Designing a minibinder against an Acinetobacter DUF4265 domain-containing protein

Target sequence: MNINNEIKTITSHYCGDLAEVELVLIPYYDFNGVLSQEQIWAEMIAPDKYLIKSIPVYATNIAFGDLLQVERLSDGLLYFDDLLKTSENSTIRIVFFNFVEENVNRILNGIQELGCEWVGFEGGSYYSINVDKNIQYSKIKSYLDQNSQIIDYAESCISDKHIKDLTPPIS

Starting binder sequence: MSVSDQSSEQKRIRREILELAERGEGDKVRIVPPGEEIPFPKTREELGISDEEIARLRAEGRLFDAVFARIIELAEQQ

The two are predicted to dock like this:
């Protein structure tokens, strides 16, 4: 495995200059119930207030652009304290179980054409997708559902705006 | 989901992590650096889940979790 190429792929989806960001520890239980913290790049916008600047890969209930209260502890690390303001973006995780490279590239390109960004290792089977708040959520869900013979997905964070996108108009 | 609903699980986990650290057990919490790749299967054979099982898991809404669990198992065998 070429670690440098994989790092470049992940880095190419970062938003912003790395010199302007710090790592914040975001707590979650992984799918096995293992207590975990993901280090995610974030920008300090005020004392103890950080804006998420990379797409969360493993942590749930968090999205790119969320504004966090953060606490630096005695170990020098920055810990999640509270969510101050949602970005209204959503995070979807996808797994491929059909490994034909042409299908993987087609689906990733289709996600990008819908206006979503993703991070993952090129040629890999797992990707995390940021769905910007301005994207109609039904479009990305429909696209993923149409490809159910190749992928499955889990919504690790779905915003109120995107939930509303799936609800028929009330009147 | 409201801000308070979205953050409540994370705040509960944060308290649990801080309690472990206070007891000197902070090393029981896995920290995942940015860019860390878990080895993922590259073939259907490596995945080790039959087509019948995929169909059943999808119908039950458990396919993603099962595929992801398999990925972690493979990573631990490395």
């Amino acid at each position: 495995m070429n670690i440098n190429n994989e790092i470049k792929t992940i880095t190419s989806h970062y938003c912003g200059d790395l010199a302007e960001v710090e790592l914040v520890l975001i707590p979650y239980y992984d799918f096995n119930g293992v207590l975990s913290q993901e280090q995610i790049w974030a920008e300090m916008i005020a004392p103890d207030k950080y804006l998420i600047k990379s797409i969360p890969v493993y942590a749930t209930n968090i999205a790119f652009g969320d504004l966090l209260q953060v606490e630096r502890l005695s170990d020098g690390l920055l810990y999640f304290d509270d969510l101050l303001k949602t970005s209204e973006n959503s995070t979807i995780r996808i797994v491929f179980f059909n490994f034909v490279e042409e299908n993987v590239n087609r689906i990733l390109n289709g996600i990008q054409e819908l206006g979503c960004e993703w991070v993952g290792f090129e040629g890999g089977s797992y990707y995390s997708i940021n769905v910007d708040k301005n994207i109609q959520y039904s479009k990305i869900k429909s696209y993923l559902d149409q490809n159910s013979q190749i992928i499955d997905y889990a919504e690790s964070c779905i915003s109120d705006k995107h939930i509303k996108d799936l609800t028929p108009p009330i009147s | 989901m409201s801000v308070s609903d979205q953050s409540s699980e994370q705040k509960r986990i944060r308290r649990e992590i801080l309690e472990l650290a206070e007891r000197g057990e902070g090393d029981k919490v896995r920290i995942v650096p940015p860019g860390e790749e878990i080895p993922f299967p590259k073939t259907r054979e490596e995945l080790g889940i039959s087509d019948e099982e995929i169909a059943r898991l999808r119908a039950e809404g458990r396919l993603f979790d099962a595929v992801f669990a398999r990925i972690i198992e493979l990573a631990e065998q490395q």

Every structure and every outcome described here was computed, and none was measured.

The first candidate was P33K+F68I. The binder's Pro33 only grazed target Gln39, while Phe68, in its third helix, lay against target Phe31, Tyr58 and Tyr126. The pair seemed to leave predicted affinity about intact, and the starting design remained the reference. Lys33 was just as peripheral and Ile68 kept only Phe31, suggesting that a smaller hydrophobic group could serve there.

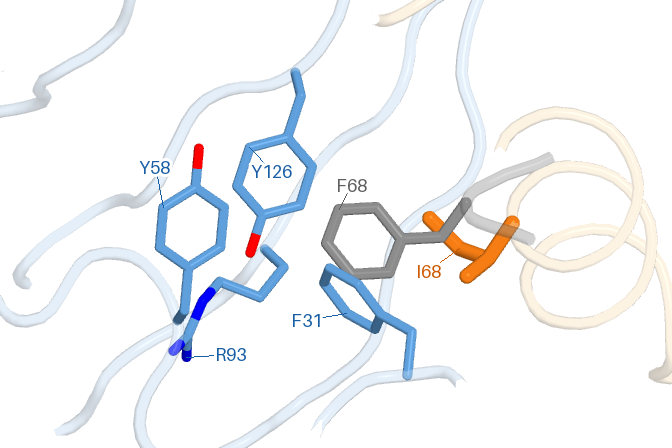
F68I near target Phe31, Tyr58 and Tyr126, with the old side chain gray, the new one orange and target residues blue. Dashes in these pictures mark polar contacts in a single prediction; the discussion ignores those that don't recur across predictions.

Next came E9Q+I38P+I54A. Binder Glu9 had skimmed target Tyr29 and Asn61, Ile38 had touched target Tyr58, and Ile54 target Phe97. The resulting binder was predicted to grip less firmly than the reference and was dropped. Gln9 gained a hydrogen bond to Asn61, but Pro38 and Ala54 both lost their aromatic partners, which probably cost more.

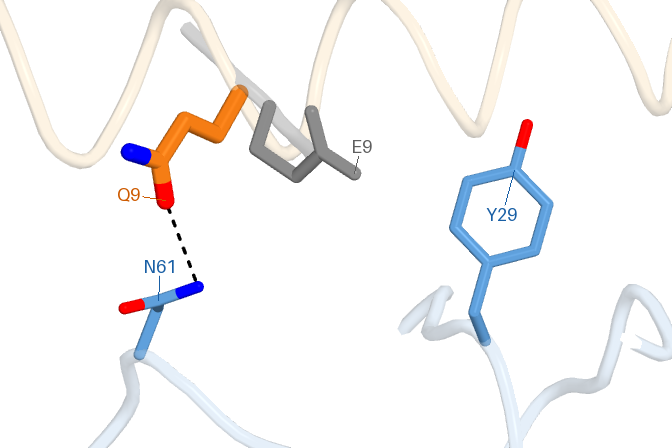
E9Q beside target Tyr29 and Asn61.

E46S altered a binder loop residue with no lasting target contact. It was predicted to be beneficial for binding and became the reference. Ser46 made no steady contact either, so local contacts did not explain the gain, although binder Val32 and Glu36 formed new hydrogen bonds to target Gln39 and Trp41.

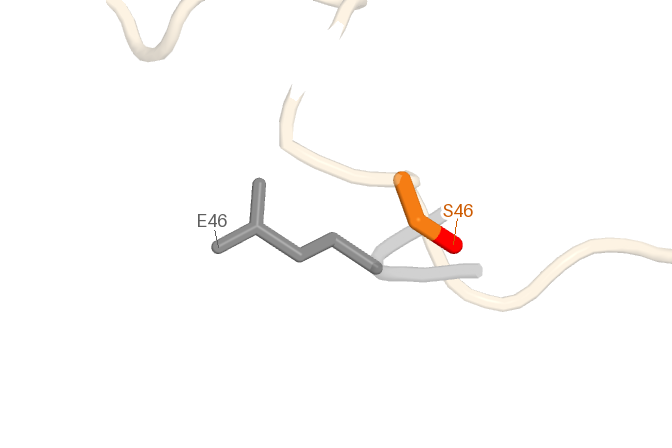
E46S, with no target residue close enough to draw.

F68H replaced the binder ring now lying against target Phe31, Tyr58, Val95 and Tyr126. For modelled binding this was harmful, and Phe68 stayed. His68 retained only Tyr126; a polar imidazole presumably suited this hydrophobic patch poorly.

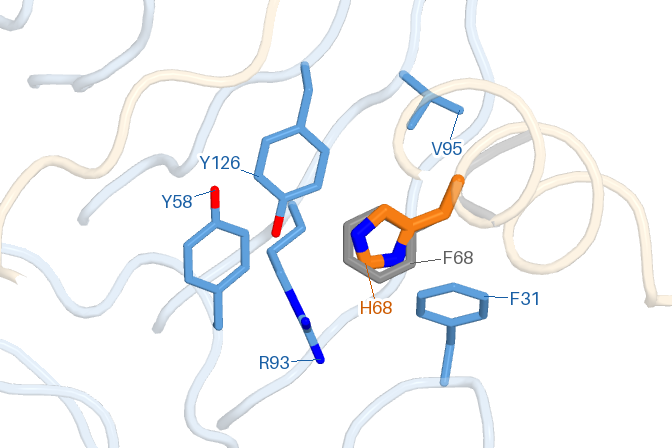
F68H among target Phe31, Tyr58, Val95 and Tyr126.

In P41I+F64W, the binder's Pro41 had hydrogen-bonded through its backbone to target Ser125. Phe64 had nestled among target residues 93 to 95 and 152 to 154, with a backbone hydrogen bond to Asp152. Predicted binding was severely impaired, and the pair was discarded. Ile41 lost contact, while Trp64 added target Tyr126 but lost the hydrogen bond. A disturbed loop or an overfilled pocket could have been responsible.

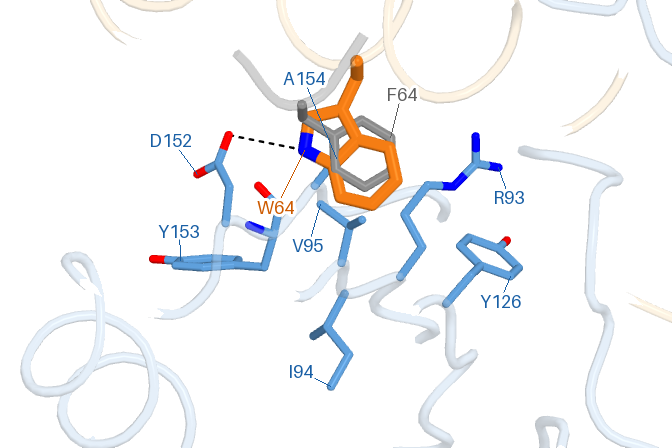
F64W among target Arg93, Val95, Tyr126, Asp152 and Tyr153.

R30H+I72M changed the binder's strand and third helix. Arg30 had formed a salt bridge with target Asp30 and backbone bonds with target Leu35 and Gln37; Ile72 had touched target Phe31 and Tyr58. Computed affinity appeared essentially unchanged, so the reference stood. His30 lost the salt bridge but kept the backbone pairing, apparently the more important part, and Met72 still reached Phe31.

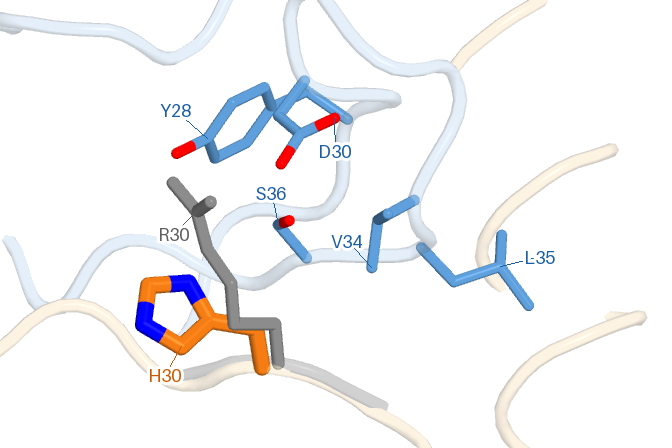
R30H near target Asp30, Leu35 and Ser36.

Q10L+K42L followed. Gln10, in the binder's first helix, had rested against target Pro27, Asn61 and Phe80 and hydrogen-bonded to the backbone of target Thr60 and Asn61. Binder Lys42 had touched target Gly123. This candidate held the target more firmly in the prediction and became the reference. Leu10 kept the packing without the hydrogen bonds, and Leu42 met target Phe121. Either leucine could have helped by burying nonpolar surface.

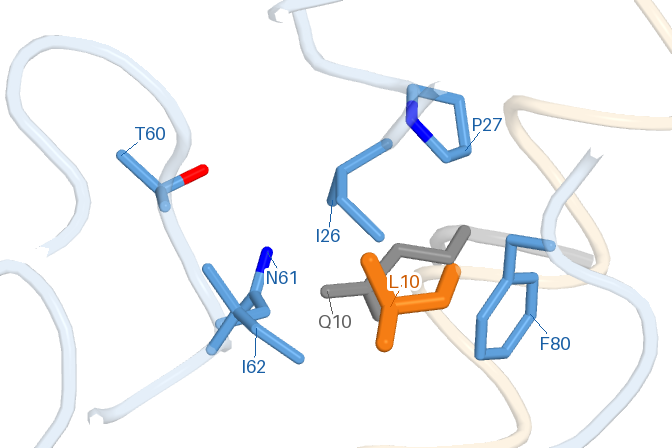
Q10L near target Pro27, Thr60, Asn61 and Phe80.

In R30L+V32K+E45P, binder Arg30 and Val32 had paired by backbone with target Leu35, Gln37 and Gln39, Val32 also touching target Tyr58. Binder Glu45 had merely brushed target Phe99. The set was predicted to be detrimental and was not kept. The pairing survived, Leu30 added target Val34 and Ser36, Lys32 added target Glu38, and Pro45 stayed marginal. These contacts did not account for the decline.

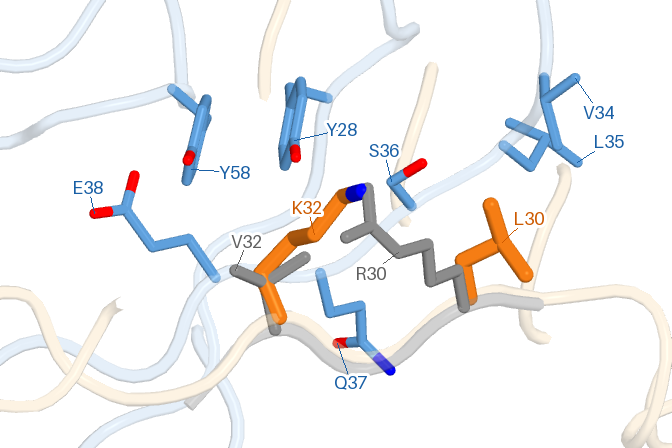
V32K and R30L along target Val34 to Glu38, with Tyr58 nearby.

G48Q put a side chain on a binder loop glycine that had no stable partner on the target. For computed binding it was inconsequential, and the reference was unchanged. Gln48 found no partner either.

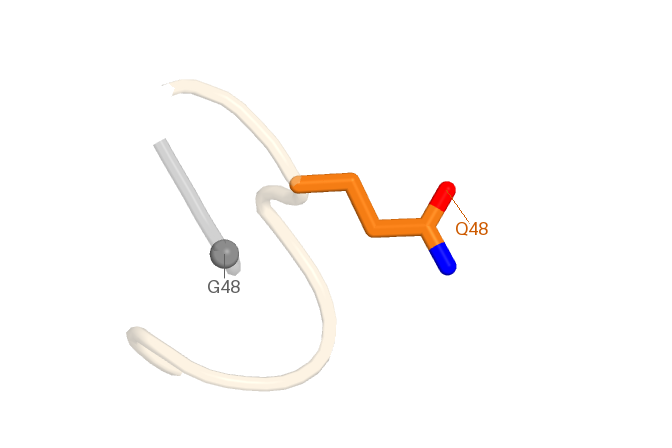
G48Q, with no target residue within drawing range.

F68L returned to the binder residue touching target Phe31, Tyr58, Val95 and Tyr126. Predicted binding was roughly preserved, and Phe68 was retained. Leu68 held Phe31 and Tyr126. Like isoleucine, and unlike histidine, it was nonpolar and reached Phe31, so hydrophobicity seemed to matter more than a ring.

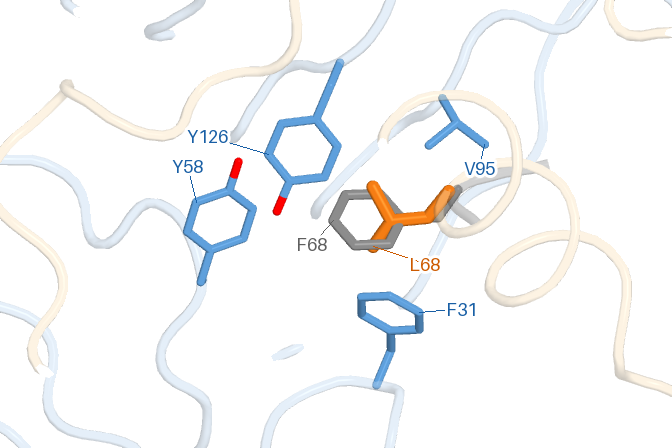
F68L among target Phe31, Tyr58, Val95 and Tyr126.

L10Q restored glutamine where the binder's leucine lay against target Pro27, Asn61 and Phe80. It seemed to diminish predicted affinity, so Leu10 stayed. Gln10 recovered its hydrogen bonds to the backbone of target Thr60 and Asn61, but these probably did not repay the cost of burying an amide. This single change showed that Leu10 contributed in its own right.

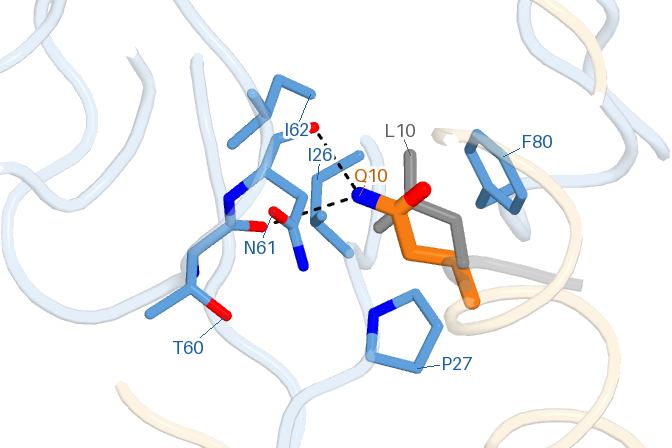
L10Q near target Pro27, Thr60, Asn61 and Phe80.

K28R+G35A+G48Q involved binder loop positions, of which only Lys28 had even grazed the target, at Val34 and Leu35. The candidate was expected to grip more firmly and became the reference. Arg28 remained marginal, Ala35 brushed target Val57 and Val119, and Gln48 brushed target Asn98. Binder Ser46 now hydrogen-bonded to the backbone of target Asn98 and Phe99, so the loops may have settled better. G48Q had been neutral alone, and no single change could be credited.

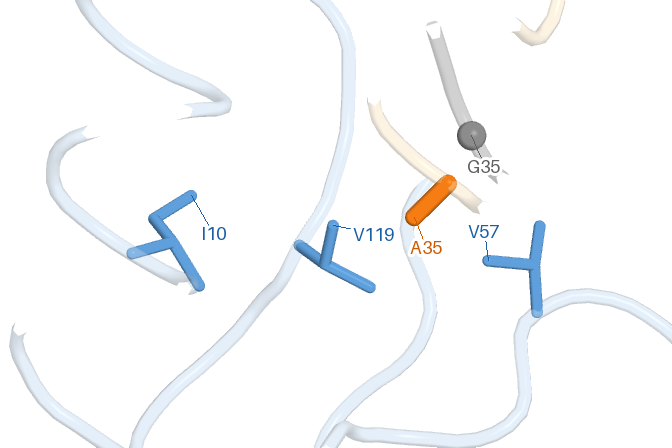
G35A near target Ile10, Val57 and Val119.

In Q6H+D27E, binder Gln6 had hydrogen-bonded to target Asp66 and the Asn61 backbone and touched target Leu83, whereas binder Asp27 had no steady contact. The pair was predicted to benefit binding and was carried forward as the reference. His6 hydrogen-bonded to Asn61 and the backbone of target Ile158, and leaned on target Cys157. Glu27 made no lasting contact, so the histidine was the likelier contributor, though it was not tested alone.

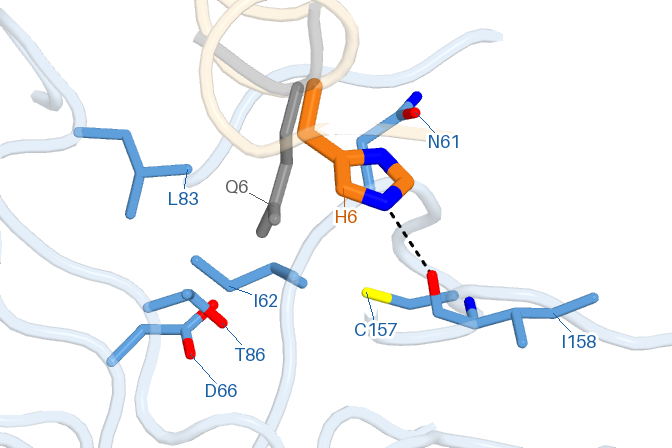
Q6H among target Asn61, Asp66, Leu83, Cys157 and Ile158.

R44N shortened a binder loop residue that lay along target Phe121 and Gly123 and hydrogen-bonded to the backbone of target Glu122. This harmed modelled binding, and Arg44 stayed. Asn44 lost those contacts, probably for lack of reach, and binder residues 39 to 41 also shed some of theirs.

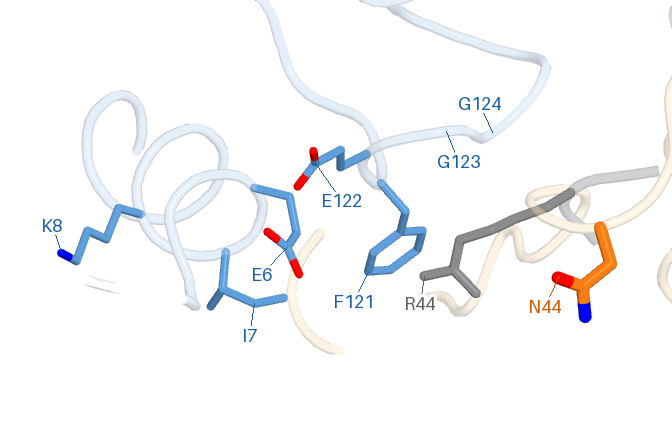
R44N beside target Phe121, Glu122 and Gly123.

R30E+L42K changed binder Arg30, again salt-bridged to target Asp30, and binder Leu42, which touched target Phe121. Predicted binding was impaired, and the reference held. Lys42 still met Phe121 and Glu30 kept the backbone pairing, but it placed a negative charge beside Asp30. Since histidine had been tolerated there, repulsion was more plausible than the lost bridge alone, though Lys42 may have shared the cost.

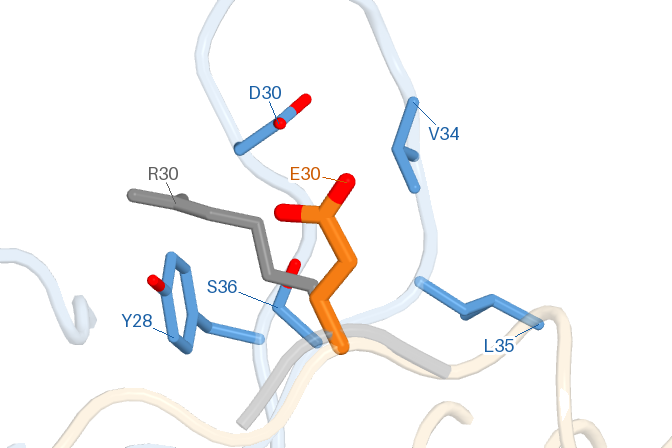
R30E near target Asp30, Val34 and Leu35.

V29Q+I31H lay at the binder's strand, where Val29 had contacted target Leu35 and Ser36, and Ile31 target Leu25 and Gln39. The pair seemed to reduce predicted affinity sharply and was rejected. Gln29 only skimmed target Gln37, His31 lost contact, and the intervening Arg30 lost its salt bridge and its pairing with Leu35. The hydrophobic side chains had probably held the strand in place.

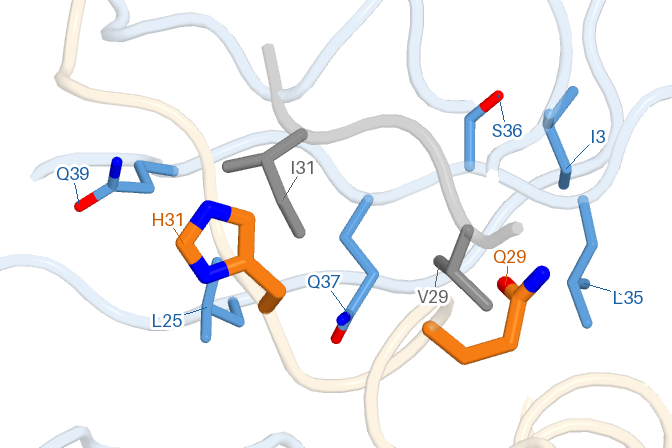
V29Q and I31H near target Leu25, Leu35, Ser36, Gln37 and Gln39.

In S46E+I49V, binder Ser46 had hydrogen-bonded to the backbone of target Asn98 and Phe99, and binder Ile49 had touched target Phe97 and bonded through its backbone to Asn98. The candidate was predicted to grip less firmly and was not kept. Val49 preserved both interactions while Glu46 lost contact. That pointed to position 46, in agreement with the earlier gain from E46S alone.

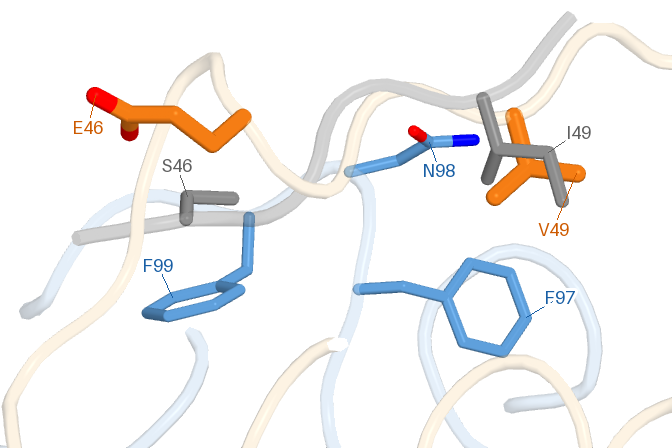
I49V and S46E beside target Phe97, Asn98 and Phe99.

The best design combined Q6H, Q10L, D27E, K28R, G35A, K42L, E46S and G48Q. It was predicted to bind far better than the start, with a confidently modelled interface.

Final binder sequence: MSVSDHSSELKRIRREILELAERGEGERVRIVPPAEEIPFPLTRESLQISDEEIARLRAEGRLFDAVFARIIELAEQQ

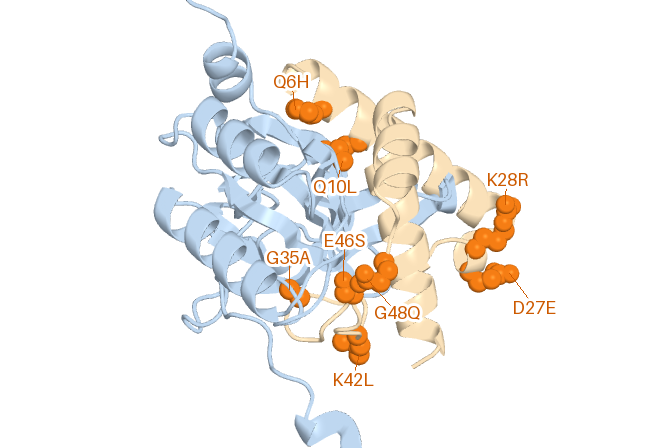
The final complex, with the target pale blue, the binder pale orange and the side chains that differ from the start as orange spheres.

The predictions favored a binder whose strand paired with target Leu35 to Gln39, supported by hydrophobic side chains at binder positions 29 and 31. In the first helix they favored leucine at 10, against target Pro27 and Phe80, and probably histidine at 6. In the long loop they favored arginine at 44, reaching target Phe121 to Gly123, and a small serine at 46 beside target Asn98 and Phe99. In the third helix, Phe64 filled the site by target Val95 and Tyr153, and position 68 needed a nonpolar group against target Phe31.

They disfavored glutamine at binder position 10, histidine at 68, asparagine at 44 and glutamate at 46. On evidence from combined changes only, they also argued against polar residues at 29 and 31, an acid facing target Asp30, replacing Pro41 while enlarging Phe64, and giving up the hydrophobic contacts of Ile38 and Ile54.